The target is a DUF952 domain-containing protein from Chloroflexota, and the sequence used here may represent just one of its domains.

Target sequence: MNSKPQKILHVTTSKIWNQFQSLPFYETESLKNEGFIHNCTKGQLLNVIGRHFSSHQALILLEIETAKLKSPLLMEESYPNDWYPHIYGRLNKDAITRVIPIEADSFGSFILPDNL

Starting antibody Fv: VH: EVQLQESGPSLVKPSQTLSLTCSVTGDSVTSGYWSWIRKFPGNKLEYMGYIHYSGVTTYHPSLKSRISITRDTSKNQYYLQLNSVTTEDTATYYCARIHVFYWGQGTSVTVSS VL: DIVLTQSPATLSVTPGDSVSLSCRASQSEDPVLHWYQQKSHESPRLLIKYTDELESGIPSRFSGSGSGTDFTLSINSVETEDFGMYFCQQKTDTSMTFGGGTKLEIK

Modelled complex:
Amino acid sequence: MNSKPQKILHVTTSKIWNQFQSLPFYETESLKNEGFIHNCTKGQLLNVIGRHFSSHQALILLEIETAKLKSPLLMEESYPNDWYPHIYGRLNKDAITRVIPIEADSFGSFILPDNL
Amino acid sequence: EVQLQESGPSLVKPSQTLSLTCSVTGDSVTSGYWSWIRKFPGNKLEYMGYIHYSGVTTYHPSLKSRISITRDTSKNQYYLQLNSVTTEDTATYYCARIHVFYWGQGTSVTVSS
Amino acid sequence: DIVLTQSPATLSVTPGDSVSLSCRASQSEDPVLHWYQQKSHESPRLLIKYTDELESGIPSRFSGSGSGTDFTLSINSVETEDFGMYFCQQKTDTSMTFGGGTKLEIK
């Protein structure tokens, strides 16, 4: 699936998100260490949370409109037959359409908002 | 600081297999994208392929039938194998960590009978 | 496959001149695009990443610009250390290629 989605999601924490409060952009350690910012589609979100955020009780989702990105967006195969959206550069904040807090339930599972 | 160093034979006969090693220090081959690039006589650069941290490989379509990129995480090395070489494979071969822009020094390989 | 056409193939200048080097992609818009310098017997050295971001340690006389299929590396007031080969490199979902290079040489 190589077509670019209209909307993508980035998973972060309030601690990381707040570091960019006064800046017109957002970036991650992965931009420095891997050359891009990790994102996912709605259908990939629970896998991302389970792989990388399983110990967290609260997370922040950034909903991104890909047409507003100033940095290139590539769909890349991060796992066999599983293509993920990668932003090659800083994420301009005016491409972020929603900042959505989510919380785990008492079993540690995240319930996605209906309006994703 | 990430450093990459190529090693392997400088001369290979036609129809044989070219095997090169990239030794990596300062980072793990299980992190990021690790590639092989070659420069032909006349200064043309060709991206050959990479191995992803998950083990997924991607190869240039023209080489897909005869190239293999593998790794050994215990030695922190990754490898190029190019089968059935011809004189047209004579080039300087570089290992490189793409997207964060570290290159080895390059190793010259001549394919000649 | 995406072809990057660099022009001119050779650019002869006097130190102090300002120059622009062109890189044109045959198709695909908004690729990940980088610029490298390579001097004889050296590995490529990154100058500009993501079209217009100057790499740490690179002099500010270098700059990049462009979008779509047309990209430019600019050098304001060329210095003698700047002579050598310049390559653009692109990445898209399906392709990673290099341009044929521009040789910057002393007039």

The site centered on the target's strands at Leu73 to Tyr79 and around Trp83 and His86, with loop residues Pro72, Pro80 and Tyr88 nearby. A second segment ran from helical Leu31 to Glu34 into a loop at Gly35 and Phe36. Antibody residues are marked HC or LC for heavy or light chain and numbered sequentially along each; unmarked residues belong to the target.

All structures were computed, and every effect on binding was inferred from those models rather than measured. Each variant was built on and compared with the incumbent, the best design up to that point.

## Variant 1: HC 33, HC 99 and LC 93

HC Tyr33Leu + HC His99Trp + LC Asp93Trp altered three loops at once. HC Tyr33 had rested on Phe36, HC His99 had packed against and hydrogen-bonded to Tyr88, and LC Asp93 had lain against Leu74 and Met75, bonding to the Met75 backbone.

The variant was a poorer predicted binder than the starting design, with no reliable pose. Two bulky indoles may have crowded positions that held smaller polar groups, but no one replacement could be blamed.

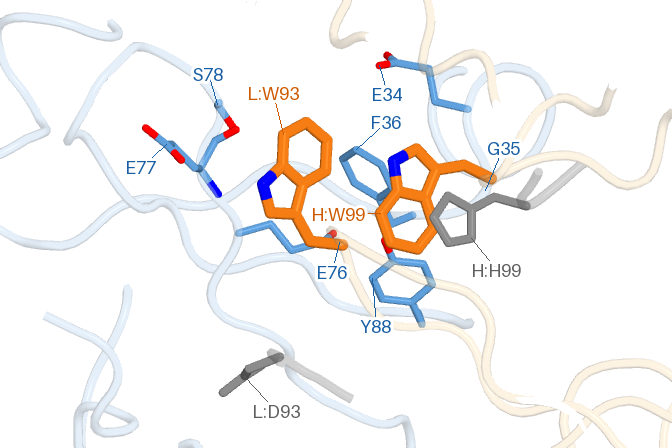
LC Asp93Trp and HC His99Trp laid onto the earlier pose near target Phe36, Glu76 and Tyr88, with old side chains gray, new ones orange and target residues blue. Only one of the repeated predictions is pictured each time, with dashes for its possible hydrogen bonds; the description keeps to bonds found in a majority of the models.

## Variant 2: HC 54, LC 50 and LC 91

In HC Ser54Lys + LC Tyr50Ile + LC Lys91Arg, all three original residues had polar partners. HC Ser54 bonded to the Ser78 backbone, and LC Tyr50 to the Gly35 backbone while leaning on Tyr88. LC Lys91 lay across Leu74 and Tyr88 and formed a salt bridge with Glu76.

This too was a poorer predicted binder, and it could not be placed on the target with confidence. Arginine kept the charge at LC 91, but changing three shapes together may have spoiled the fit.

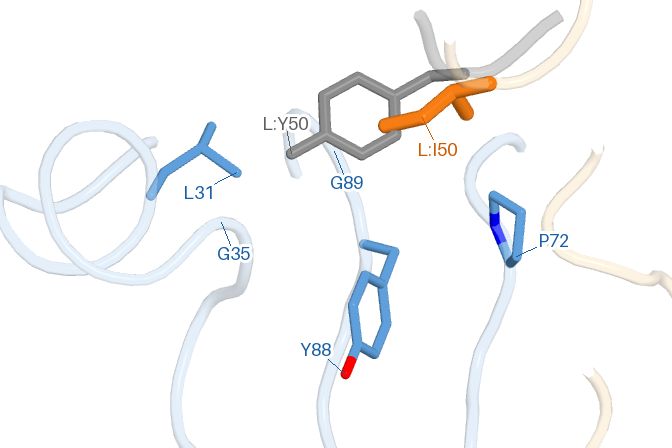
LC Tyr50Ile, shown with target Leu31, Gly35, Pro72 and Tyr88.

## Variant 3: HC 33

HC Tyr33Phe removed only the hydroxyl from the CDR-H1 ring that sat against Phe36.

Predicted binding was essentially unchanged, and the starting design stayed. Phenylalanine met Phe36 just as tyrosine had, suggesting that the ring supplied the contact and the hydroxyl added little.

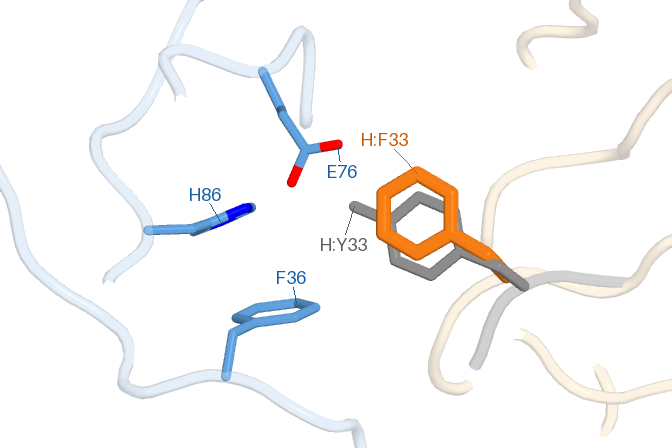
HC Tyr33Phe beside target Phe36, Glu76 and His86.

## Variant 4: LC 50, LC 91 and LC 93

LC Tyr50Met + LC Lys91Leu + LC Asp93Ile put hydrophobic side chains where the light chain had bonded to the Gly35 and Met75 backbones and paired with Glu76.

The result was a comparable predicted binder and was not kept. Its pose had shifted, however. LC Met50 still lay on Tyr88, LC Leu91 only grazed it, and LC Ile93 now packed against Phe36 and Glu76, its backbone bonding to Tyr88. HC Tyr33 and HC His99 reached Glu34 and LC Asp30 settled on Pro72, while CDR-H2 lost contacts with Glu77 and Ser78. One set of interactions seemed to have been traded for another of similar worth.

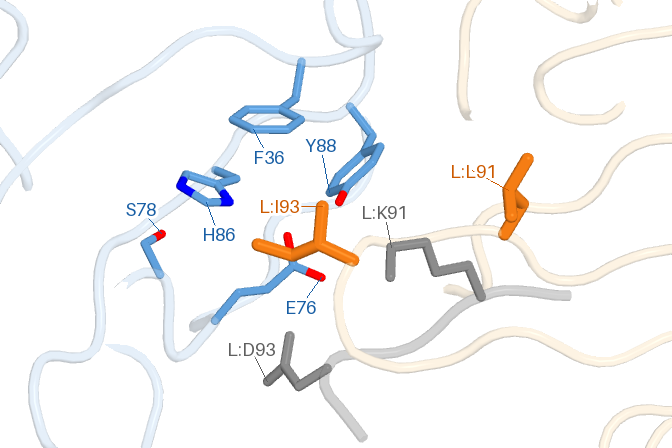
LC Asp93Ile and LC Lys91Leu near target Phe36, Glu76 and Tyr88, with the old binder laid onto the new pose.

## Variant 5: LC 50

LC Tyr50Glu exchanged the CDR-L2 ring that touched Tyr88 and bonded to the Gly35 backbone for a carboxylate.

That made a poorer predicted binder, lacking any dependable pose. Methionine had preserved the Tyr88 contact, albeit alongside other replacements, so the likely problem was a negative charge where uncharged packing surface had been.

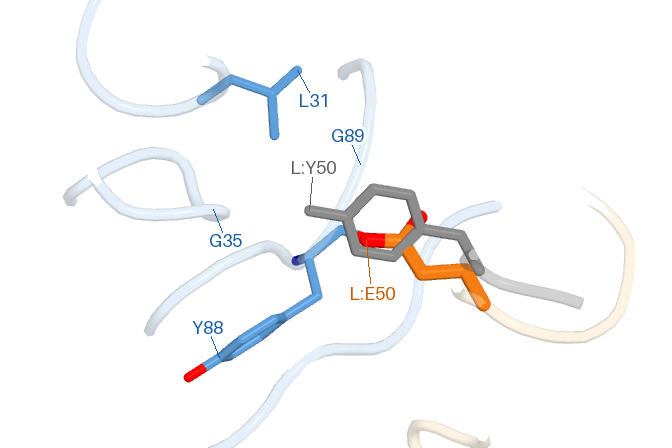
LC Tyr50Glu among target Leu31, Gly35, Tyr88 and Gly89.

## Variant 6: HC 99

HC His99Asn shrank the CDR-H3 residue that both packed on Tyr88 and hydrogen-bonded to it.

The variant was a better predicted binder and became the incumbent. Asparagine kept the hydrogen bond, though not the packing in this model. A compact amide may have satisfied Tyr88 with less crowding than an imidazole, but no added contact accounted for the gain.

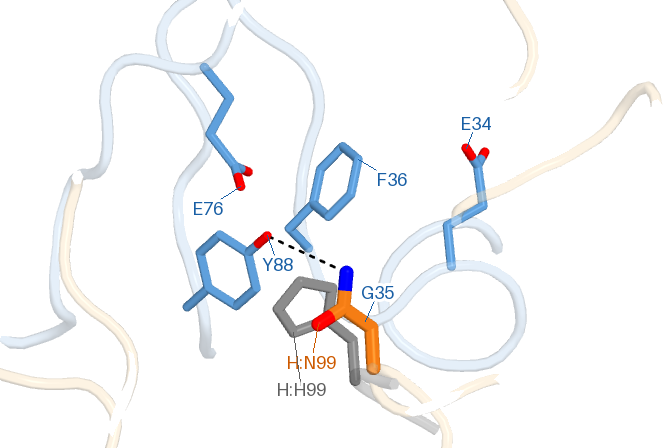
HC His99Asn with target Glu34, Phe36, Glu76 and Tyr88.

## Variant 7: HC 100

On the HC Asn99 background, HC Val100Lys replaced a short, branched side chain nestled against Asn33 and Glu34.

A far poorer predicted binder resulted, and no credible pose emerged. Although Glu34 offered an opposite charge, the position probably suited a small nonpolar group lying close to the helix, with little accommodation for a long, charged one.

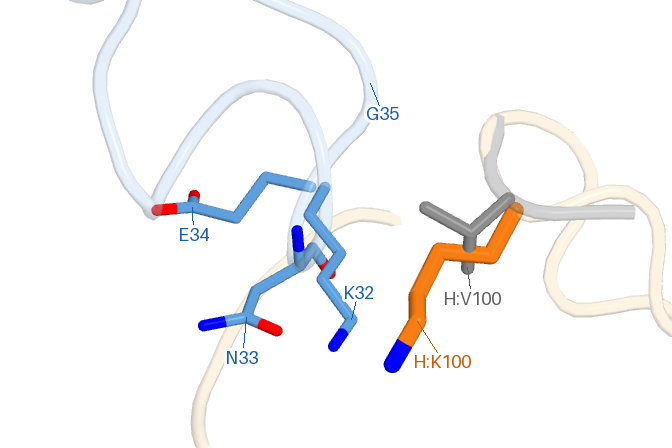
HC Val100Lys next to target Lys32, Asn33, Glu34 and Gly35.

## Variant 8: HC 97

HC Arg97Ile changed the residue at the base of CDR-H3 that donated a hydrogen bond to the Asn33 backbone.

This was also a far poorer predicted binder, without a trustworthy pose. Isoleucine could not make that bond, but its wider character may have mattered more: a beta-branched hydrophobe might distort the loop or sit badly beside polar Asn33 and Glu34.

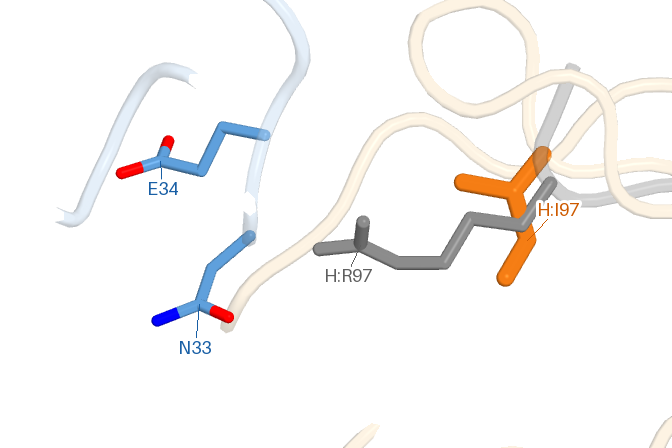
HC Arg97Ile laid onto the earlier pose, by target Asn33 and Glu34.

## Variant 9: HC 54

HC Ser54Thr added a methyl group to a CDR-H2 residue that, in the incumbent, bonded to the Ser78 backbone and touched Tyr79.

It was neither a better nor a poorer predicted binder, so serine stayed. Threonine retained both interactions and added packing on Ser78. The shared hydroxyl apparently did the useful work, with the methyl merely tolerated.

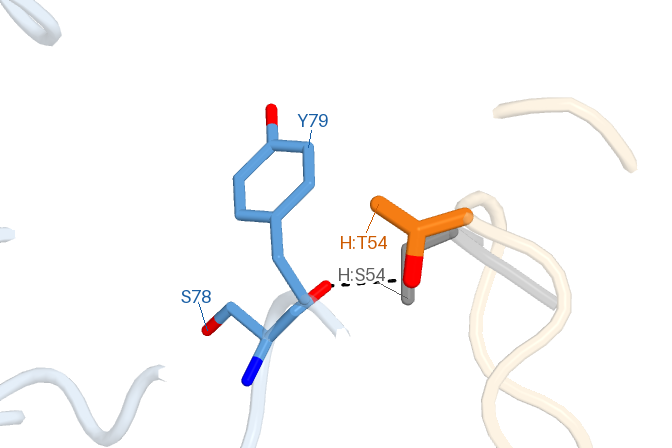
HC Ser54Thr against target Ser78 and Tyr79.

## Variant 10: HC 53

HC Tyr53Leu took away a neighboring ring that only brushed Tyr79.

The prediction hardly moved, and the incumbent stood. Leucine made no persistent contact with the target, implying that this position contributed little at that stage.

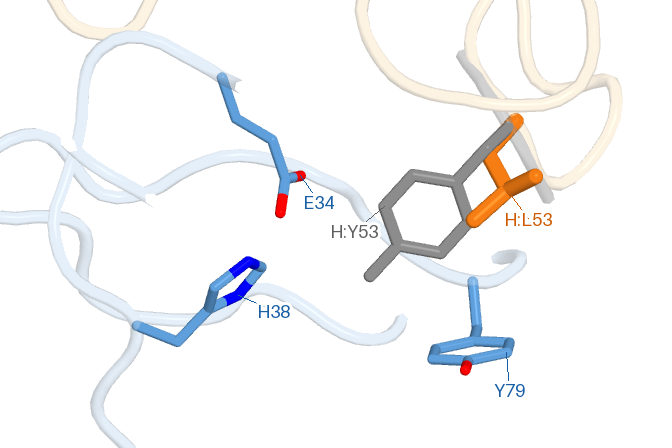
HC Tyr53Leu with target Glu34, His38 and Tyr79.

## Variant 11: HC 97

HC Arg97Gln revisited the arginine bonded to the Asn33 backbone, this time with a neutral amide.

The variant was about as good a predicted binder as the incumbent, which was retained. Glutamine only skimmed Asn33 and Glu34; HC Tyr33 gained contact with His86, and LC Tyr50 lost its bond to Gly35. Neither the positive charge nor the Asn33 bond therefore looked essential. Set against isoleucine, this suggested a preference for a flexible, polar side chain.

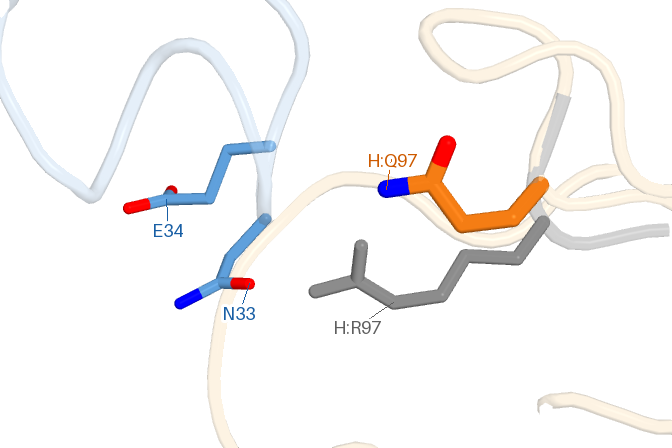
HC Arg97Gln near target Asn33 and Glu34.

## Variant 12: LC 92

LC Thr92Met lengthened a CDR-L3 residue that made only glancing contact with Leu74.

The change gave a poorer predicted binder. Methionine got no more purchase on Leu74, although LC Thr94 now packed on Trp83. The contacts did not explain the decline; threonine may have helped shape the loop between LC Lys91 and LC Asp93.

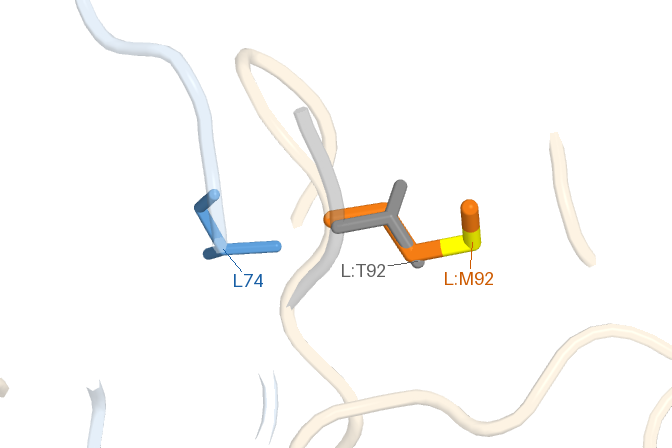
LC Thr92Met beside target Leu74.

## Variant 13: LC 31

LC Pro31Asp introduced an acid into CDR-L1, where proline had lightly touched Pro72.

The variant was a far poorer predicted binder, and its placement was unresolved. So faint a contact was unlikely to account for that. A carboxylate may have been unwelcome near the target's backbone carbonyls and nonpolar side chains, particularly with LC Glu29 and LC Asp30 immediately before it.

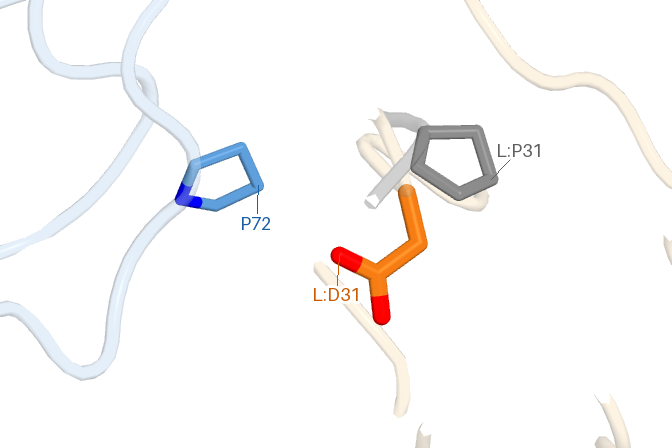
LC Pro31Asp facing target Pro72.

## Variant 14: LC 30

LC Asp30Thr removed a charge from the adjacent position, which likewise just grazed Pro72.

This was a better predicted binder, and it took over as incumbent. Threonine itself had no lasting target contact, but the interface rearranged. HC Tyr33 gained packing on Glu76 and His86, and LC Asp93 formed a salt bridge with Lys4. Meanwhile HC Val100 left Asn33, and LC Val32 left Leu74 and Tyr88. The benefit was presumably indirect, perhaps from a less acidic CDR-L1 letting the Fv settle differently.

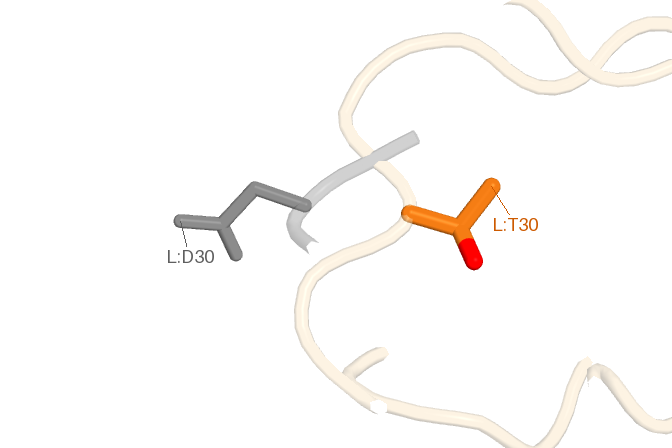
LC Asp30Thr, with the old binder laid onto the new pose and no target residue close enough to draw.

## Variant 15: HC 29, LC 31 and LC 33

HC Val29Ile + LC Pro31Lys + LC Leu33Phe was built on the design carrying HC Asn99 and LC Thr30. Of the three outgoing residues, only the proline reached the target, and then just barely, at Pro72.

The combination was a better predicted binder, and all three replacements were carried forward. LC Lys31 hydrogen-bonded to the Leu73 backbone and packed along Leu74, while the LC Asp93 bridge to Lys4 disappeared. HC Ile29 and LC Phe33 made no steady target contact. Lysine could donate to a backbone carbonyl as aspartate could not, making it a plausible contributor, but the other two might have helped by supporting their loops, and none was tested alone.

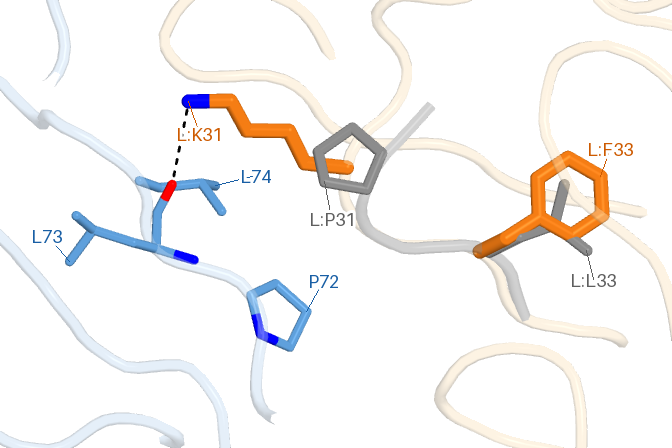
LC Pro31Lys and LC Leu33Phe with target Pro72, Leu73 and Leu74.

## Variant 16: LC 51

LC Thr51Ala trimmed a CDR-L2 residue that had no consistent contact with the target.

The outcome was a poorer predicted binder, so threonine remained. Alanine did not engage the target either, but LC Lys91 switched from packing on Tyr88 to hydrogen-bonding with it. Threonine may have braced the neighboring loops, though the contacts left the cause uncertain.

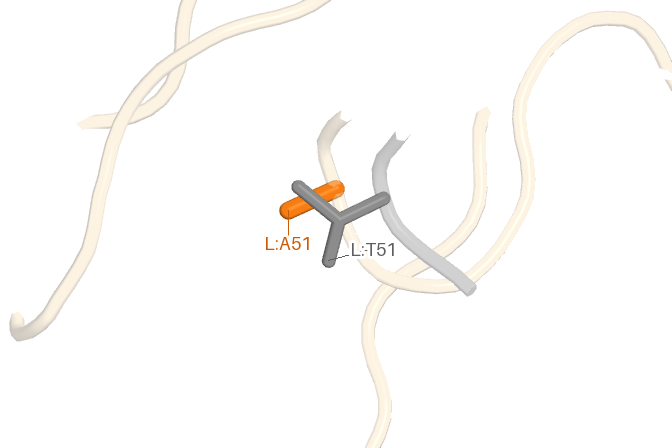
LC Thr51Ala, with no target residue near enough to be drawn.

## The resulting design

The best design was variant 15, which differed from the start by HC Val29Ile + HC His99Asn + LC Asp30Thr + LC Pro31Lys + LC Leu33Phe. It was a far better predicted binder than the starting Fv, although its modelled interface was only moderately confident.

Final sequence: VH: EVQLQESGPSLVKPSQTLSLTCSVTGDSITSGYWSWIRKFPGNKLEYMGYIHYSGVTTYHPSLKSRISITRDTSKNQYYLQLNSVTTEDTATYYCARINVFYWGQGTSVTVSS VL: DIVLTQSPATLSVTPGDSVSLSCRASQSETKVFHWYQQKSHESPRLLIKYTDELESGIPSRFSGSGSGTDFTLSINSVETEDFGMYFCQQKTDTSMTFGGGTKLEIK

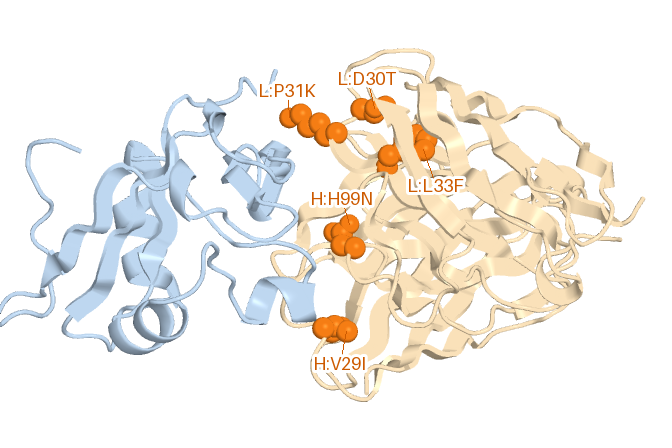
The whole final complex, with the target pale blue, the binder pale orange and side chains that differ from the start as orange spheres.

## What the predictions favored

Tyr88 was a hub, met by HC Asn99, LC Tyr50 and LC Lys91. The predictions favored a small hydrogen-bonding amide at HC 99 and uncharged packing surface at LC 50. Lysine at LC 91 also reached Leu74 and Glu76, though a hydrophobic trio including this position did about as well in a shifted pose.

Along the strand, the favored design addressed the target's backbone: LC Lys31 at Leu73, LC Asp93 at Met75, and HC His52 and HC Ser54 at Ser78, with serine or threonine serving equally at HC 54. HC Val56 covered Glu77, Tyr79 and Pro80. Phe36 accepted either aromatic ring tried at HC 33, while the Asn33 and Glu34 face appeared to prefer a compact hydrophobe at HC 100 and a flexible polar residue at HC 97.

The models argued against acids at LC 30, LC 31 and LC 50, lysine at HC 100 and isoleucine at HC 97. They also favored keeping LC Thr51 and LC Thr92, which mattered despite making little or no contact with the target.